Stepwise substitutions in a minibinder against a Rhodobacter capsulatus protein

The target is the uncharacterized 23.7 kDa protein in the puhA 5' region of Rhodobacter capsulatus.

Target sequence: MSDHDFDFEPQPGIPAPLPEGEEILWQGKPDMWMLARDAFKIRWMTGIMLFVAAWRTALYWHEEGARVALPTAAVLFLLMAAVVYGLMLLLAFAQARAAIYTITSARVILRIGAALQVTFTIPFTVIESMSLAKLGRKGFGTIALQNRSDMRLSYGVLWPHARPWHFRVPQAAFRCIPEAEKVARILSEAAQAKLNEPQVVAAPKAGAALAVAE

Starting binder: DEKLEKYIIMDIKDFIFYVVTNLYLMEYDDIKEFIEDPEERKKELIELYDKYDKLLKEIFDKLDKVTGGKYSKEFKLMFEFVKKIMLLMIQ

All structures and binding effects described here are computed predictions, not laboratory measurements.

1. The first mutant carries Tyr7→Ile and Asp14→Phe in binder helix 1. The starting design has no reliable pose, so the old contacts are unknown. Together, the substitutions raise predicted affinity, and this mutant becomes the baseline. Ile7 rests against target Tyr60 and hydrogen-bonds to it through its own backbone, while Phe14 sits among target Val52, Trp55, Arg56 and Leu59. The added nonpolar surface may help seat the helix.

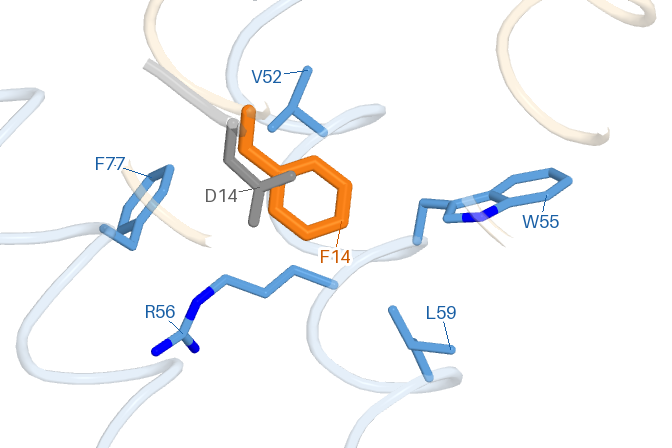
Asp14→Phe, with the old side chain in gray, the new one in orange, and target residues including Val52, Trp55, Arg56 and Leu59 in blue. Throughout, dashed lines are the polar contacts of just the one model drawn; the description keeps to bonds found in a majority of the models.

2. Glu36→Asp alters a loop residue with no lasting target contact, and Phe81→Leu replaces a helix 3 ring lying against target Phe51. Swapped into the baseline, the pair leaves predicted binding about the same and is dropped. Leu81 only grazes target Trp55, so the ring contact seems dispensable here.

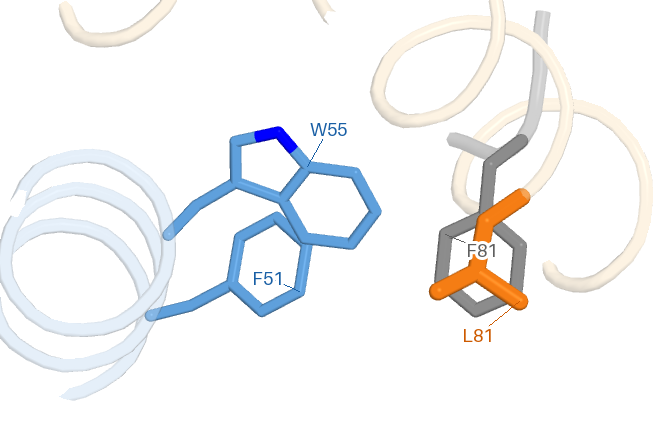
Phe81→Leu beside target Phe51 and Trp55.

3. Leu23→Val and Phe34→Tyr both fall in helix 1. Leu23 has no regular partner, whereas Phe34 touches target Ala133, Thr142, Ala144 and Arg163. The mutant's computed affinity is similar to that of the baseline, which stays. Tyr34 lies against target Pro164 and Trp165, apparently trading one patch for a comparable one.

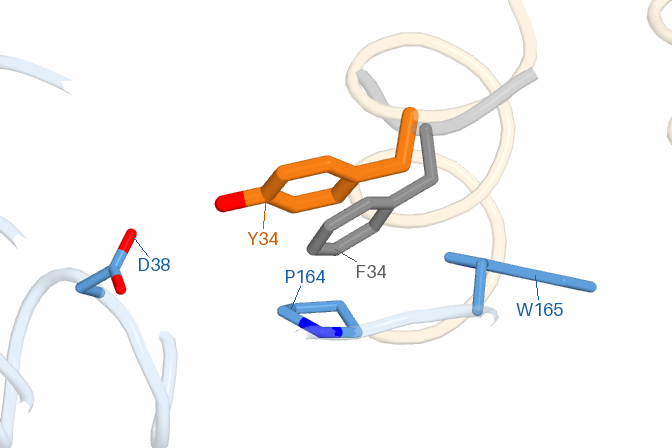
Phe34→Tyr near target Asp38, Pro164 and Trp165, with the old binder laid onto the new pose.

4. Asp11→Ser and Tyr18→Phe alter helix 1. Asp11 forms a salt bridge with target Arg56 and a hydrogen bond to Tyr60; Tyr18 hydrogen-bonds to the backbone of target Met45 and touches Ile48 and Met49. Given these substitutions, binding is expected to be greatly diminished, and the baseline stands. No reliable pose emerges, so contacts cannot explain the loss or assign it to either change.

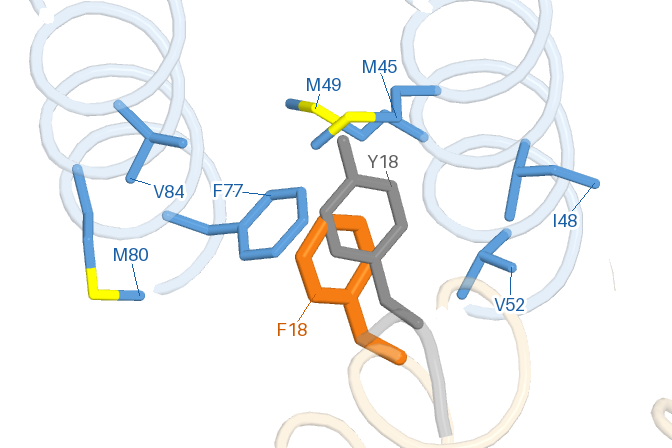
Tyr18→Phe with target Met45, Ile48, Met49 and Phe77.

5. Tyr18→Phe now comes with Leu23→Phe, removing the hydroxyl that bonds to target Met45 and enlarging a residue with no steady contact. If both are made, the binder is predicted to bind about equally well, so neither is kept. In a shifted pose, Phe18 meets target Met45, Ile48, Met49, Val52, Phe77, Met80 and Val84, while Phe23 brushes target Arg163 and Trp165. Broader nonpolar packing may offset the hydrogen bonds lost at binder positions 11 and 18.

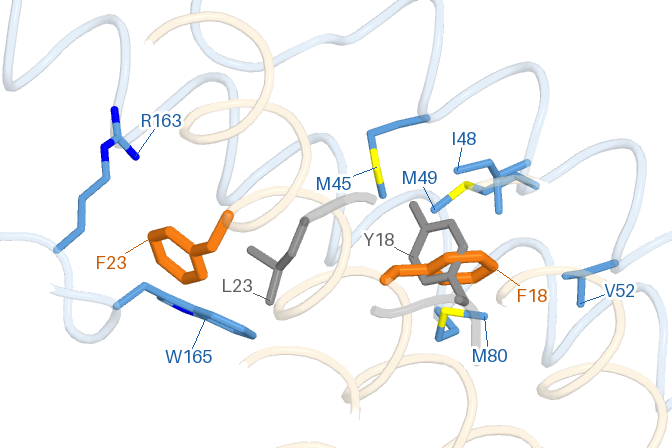
Tyr18→Phe and Leu23→Phe with target Met45, Ile48, Met49, Arg163 and Trp165.

6. In helix 1, Phe17→Tyr adds a hydroxyl to a ring touching target Val52, and Glu27→Val replaces an acid with no lasting partner. Modelling suggests the binder remains about equally potent, and the baseline holds. Tyr17 keeps the Val52 contact and Val27 reaches target Trp165, but binder Asn22 loses its hydrogen bond to target Met45, perhaps cancelling any gain.

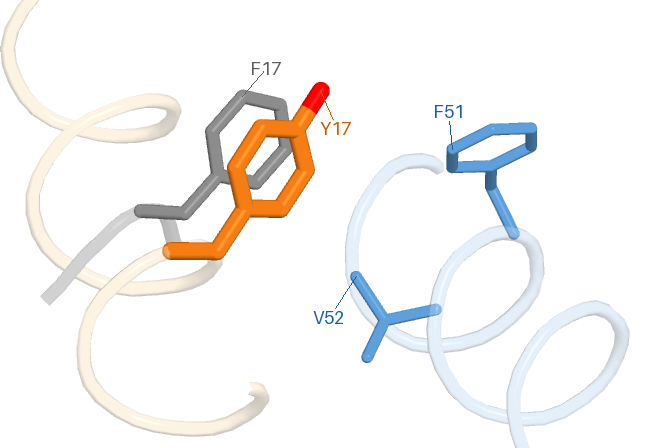
Phe17→Tyr beside target Phe51 and Val52.

7. Met10→Glu charges a helix 1 position that skims target Leu59 and Tyr60, and Phe34→Ile removes the ring lying on the target patch around Ala133. The pair sharply lowers predicted affinity and is discarded. With no dependable pose, the cause is uncertain: a carboxylate may be costly beside nonpolar groups, or branched isoleucine may fit poorly where a flat ring sat.

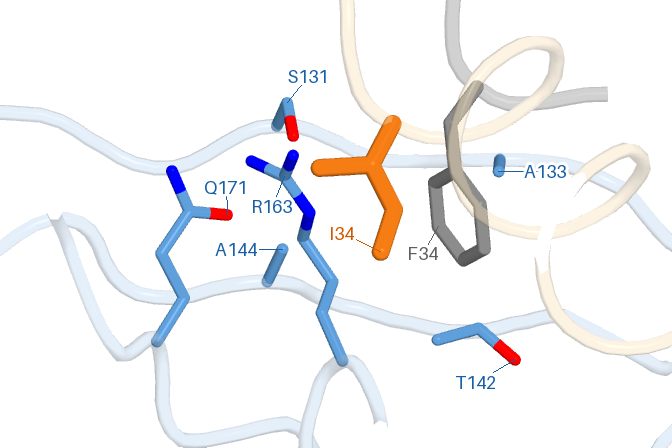
Phe34→Ile with target Ala133, Thr142, Ala144 and Arg163.

8. Lys3→Arg and Asn22→Phe lie in helix 1. Lys3 pairs with target Glu64, while Asn22 touches target Met45 and Ile48 and hydrogen-bonds to the Met45 backbone. Placed in the baseline, they hardly alter computed binding and are not retained. Arg3 preserves the salt bridge, and Phe22 contacts target Lys41, Trp44, Met45 and Ile48, plausibly exchanging a hydrogen bond for packing of similar worth.

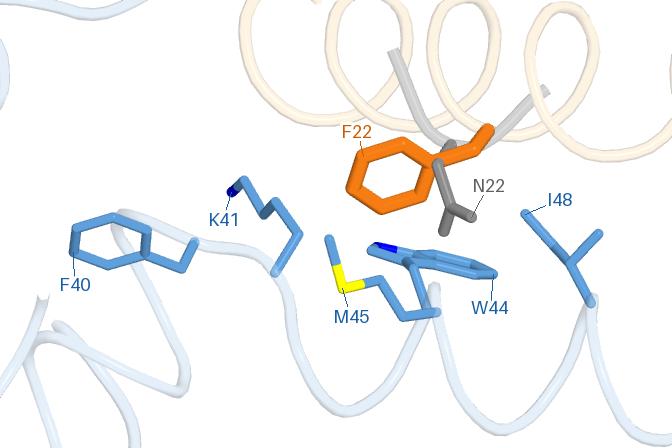
Asn22→Phe among target Lys41, Trp44, Met45 and Ile48.

9. Tyr71→Ile replaces a loop residue that touches target Leu59, Tyr60 and Glu63 and hydrogen-bonds to Glu64. Met78→Phe changes a helix 3 residue resting on target Phe51 and Trp55. Predicted affinity is lower than the baseline's, so the mutant is set aside. Phe78 keeps the same partners, but Ile71 makes no lasting contact. Losing the tyrosine's interactions may be responsible, though the stiffer residue at 78 could contribute.

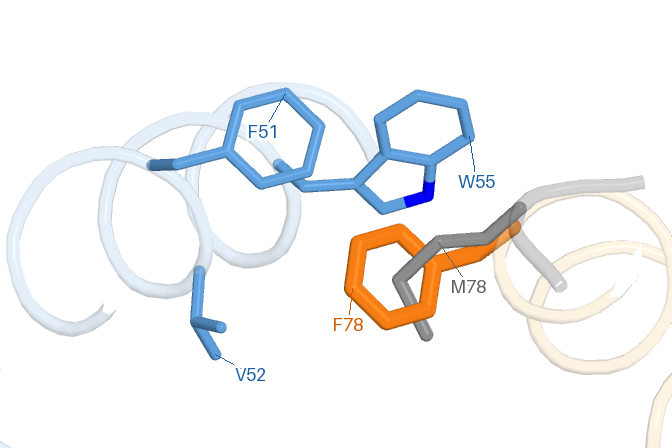
Met78→Phe beside target Phe51, Val52 and Trp55.

10. Tyr71→Arg changes that same loop contact, and Phe81→Val removes the ring on target Phe51. With these substitutions, weaker binding is expected, and the baseline remains. Arg71 touches target Tyr60 and forms a salt bridge with Glu63, while Val81 scarcely reaches target Trp55. The new charge pair apparently cannot make up for the lost aromatic packing.

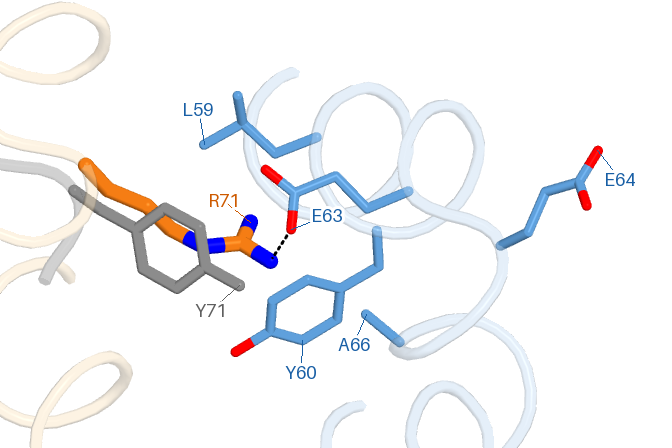
Tyr71→Arg near target Leu59, Tyr60, Glu63 and Glu64.

11. Asp11→Ser removes the acid paired with target Arg56, and Phe14→Asp removes the ring among target Val52, Trp55, Arg56 and Leu59. If both are made, the binder is predicted to bind about as well as before, and the baseline is unchanged. The pose shifts: Ser11 grazes target Leu76, and Asp14 touches target Val52 and takes over the Arg56 salt bridge. That arginine can seemingly be served from either position.

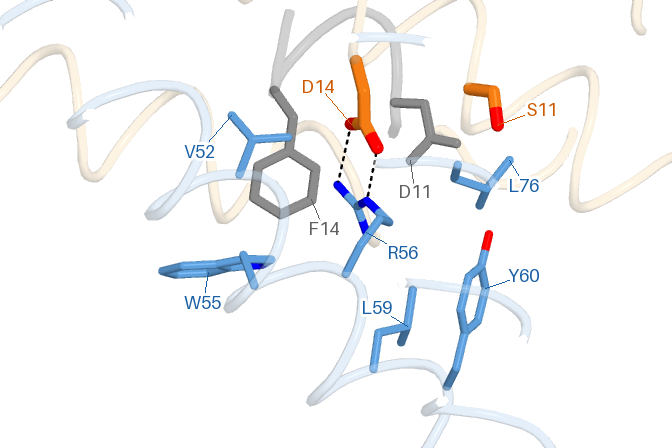
Phe14→Asp and Asp11→Ser with target Val52, Arg56, Tyr60 and Leu76.

12. Tyr18→Phe again removes the hydrogen bond to target Met45, this time alongside Leu56→Asn at a helix 2 site without steady target contact. The pair leaves the binder about equally potent in the prediction and is not adopted. Asn56 finds no partner, and Phe18 nestles against target Met45, Ile48, Met49 and Val52. Nonpolar contact again appears to compensate for the hydroxyl.

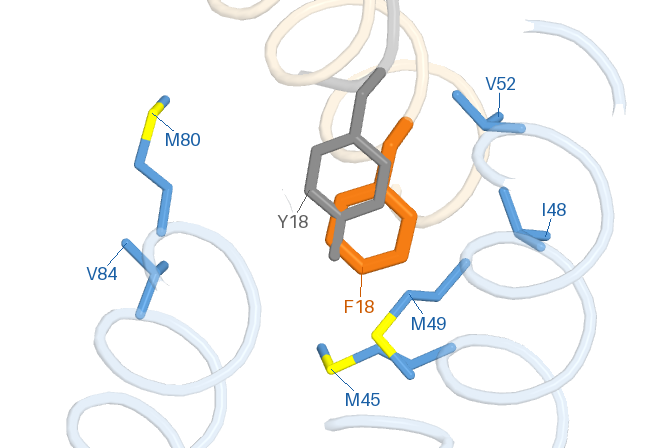
Tyr18→Phe among target Met45, Ile48, Met49 and Val52.

13. Leu25→Phe enlarges a helix 1 residue touching target Trp44 and Ile48, and Phe34→Tyr modifies the ring by target Ala133 and Thr142. Together they raise predicted affinity, giving a new baseline. Phe25 keeps both partners, Tyr34 touches target Ala133 and Pro164, and binder Tyr28 gains contact with target Trp44. Tyr34 brings no evident gain in mutant 3, so aromatic packing on Trp44 is the likelier cause, although it is not tested alone.

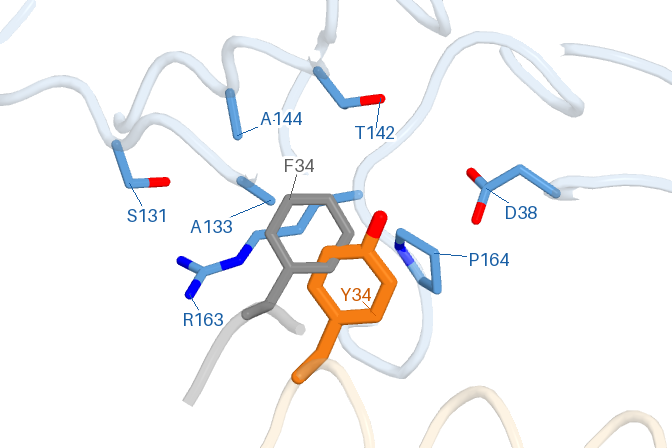
Phe34→Tyr near target Ala133, Thr142, Arg163 and Pro164.

14. Phe14→Asp and Phe25→Leu remove rings from the target patches around Trp55 and Trp44, respectively. Introduced into the baseline, they impair modelled binding and are dropped. Asp14 pairs with target Arg56 and touches Val52 and Phe77. Leu25 retains target Trp44 but loses Ile48, and binder Tyr28 leaves Trp44, so thinner packing there may underlie the decline.

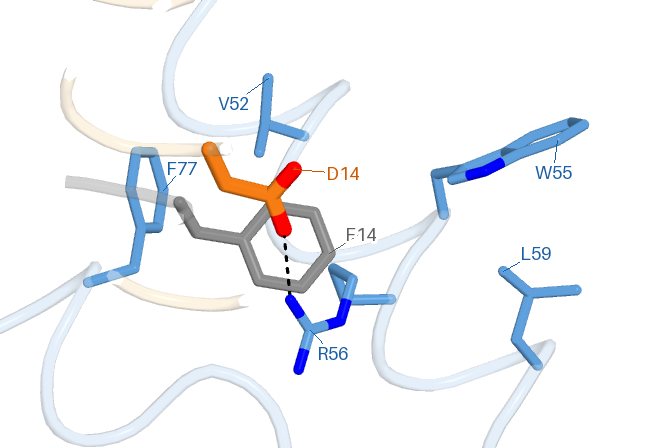
Phe14→Asp with target Val52, Trp55, Arg56 and Phe77.

15. Phe14→Asp now joins Tyr18→Phe, giving up the ring by target Trp55 and the hydroxyl bonded to target Met45. Computed affinity is higher, and this mutant becomes the baseline. Asp14 forms a salt bridge with target Arg56 and touches Val52 and Phe77, while Phe18 contacts target Met45, Ile48, Met49, Phe77 and Ala81. Neither substitution yields a gain in its earlier pairings, which suggests that these neighbors, one helical turn apart, cooperate in this background.

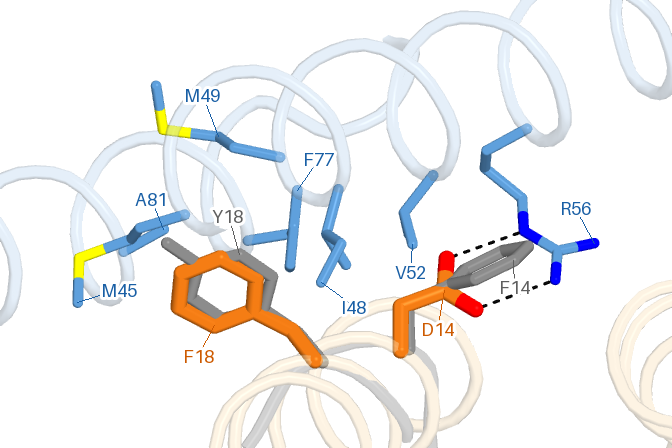
Tyr18→Phe and Phe14→Asp with target Met45, Met49, Arg56, Phe77 and Ala81.

16. Asp14→Phe removes the salt bridge to target Arg56, and Phe25→Leu shrinks the residue on target Trp44 and Ile48. Given this pair, binding is expected to be much weaker, so the baseline stays. Phe14 returns to target Val52, Trp55, Arg56 and Leu59, and Leu25 keeps both partners, but binder Asp11 loses its hydrogen bond to the backbone of target Leu76. Lost polar anchors and a smaller side chain at 25 may both matter.

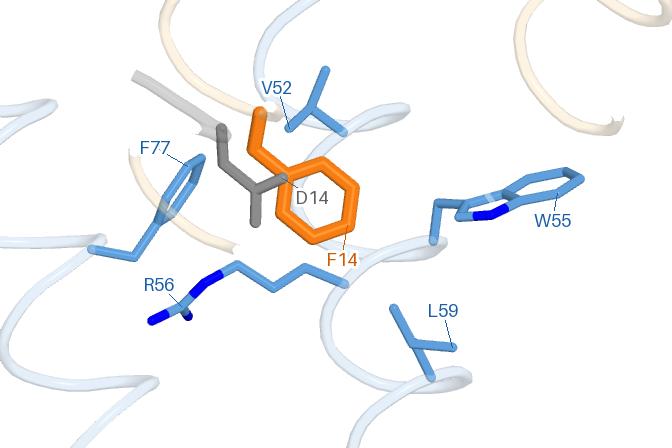
Asp14→Phe among target Val52, Trp55, Arg56 and Leu59.

17. In helix 1, Met26→Gln replaces a residue lying on target Phe40 and Lys41, and Tyr34→Phe trims the ring by target Ala133 and Pro164. With both made, the binder is predicted to bind worse, and neither is kept. Gln26 hydrogen-bonds to the backbone of target Phe40 and still touches Lys41, while Phe34 adds target Thr142. However, binder Asp29 loses its salt bridge to target Lys41 and binder Tyr28 leaves target Trp44, which may outweigh those gains.

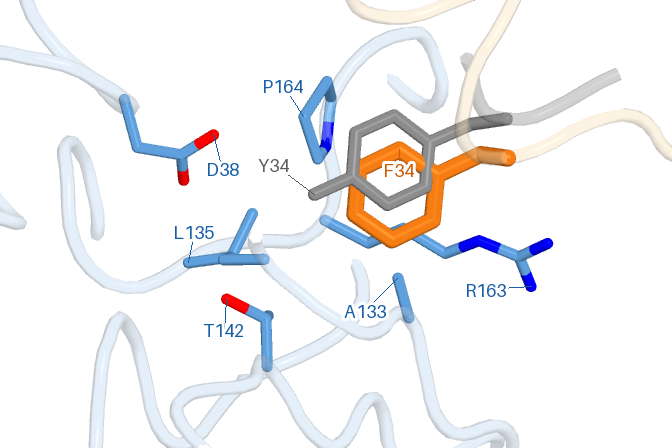
Tyr34→Phe near target Ala133, Thr142 and Pro164.

18. Glu74→Ile and Phe81→Leu alter helix 3. Glu74 touches target Leu59 near the like-charged Glu63, and Phe81 rests on target Phe51 and Trp55. The pair renders the binder less potent in the prediction and is dropped. Ile74 keeps target Leu59, while Leu81 holds only target Trp55. Lost packing may outweigh any relief of repulsion, but mutant 2 tolerates Leu81, so the cause is unclear.

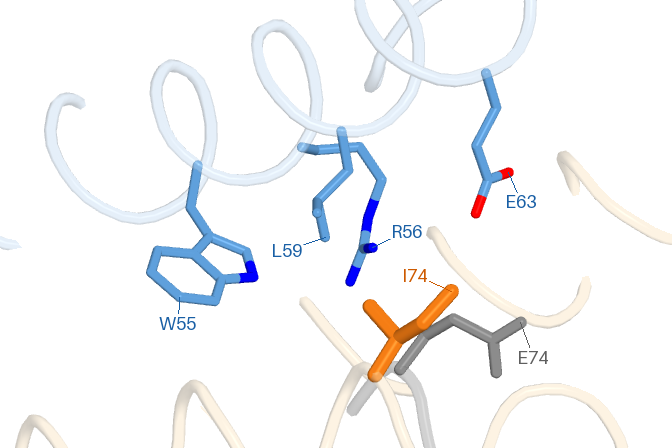
Glu74→Ile beside target Leu59 and Glu63.

The best design overall is mutant 15, which carries Tyr7→Ile, Tyr18→Phe, Leu25→Phe and Phe34→Tyr, with the original Asp14 restored. It is predicted to bind far better than the start, with moderate confidence in the modelled interface.

Final binder: DEKLEKIIIMDIKDFIFFVVTNLYFMEYDDIKEYIEDPEERKKELIELYDKYDKLLKEIFDKLDKVTGGKYSKEFKLMFEFVKKIMLLMIQ

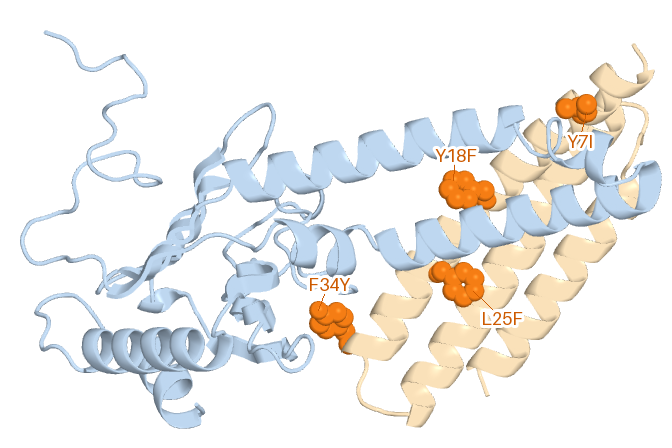
The final complex, with the target in pale blue, the binder in pale orange and side chains that differ from the start as orange spheres.

The predictions favor an interface carried mainly by binder helix 1, with aromatic rings on the target's nonpolar helical surface: Phe18 against target Met45, Ile48, Met49 and Phe77, and Phe25 against target Trp44 and Ile48. Acids flank this core. Binder Asp14, favored alongside Phe18 and Phe25, pairs with target Arg56; binder Asp11 bonds to the target backbone at Leu76 and Phe77; and binder Asp29 and Asp30 pair with target Lys41. The binder's Met26 and Tyr34 extend the packing, while its helix 3 covers target Phe51 and Trp55 with nonpolar Met78 and Phe81.

The predictions disfavor mutants that shrink binder Phe25, replace Tyr71, or combine Glu10 with Ile34, Ser11 with Phe18, Gln26 with Phe34, or Ile74 with Leu81. Because every substitution is tried in a pair, these preferences are best read as belonging to combinations of residues.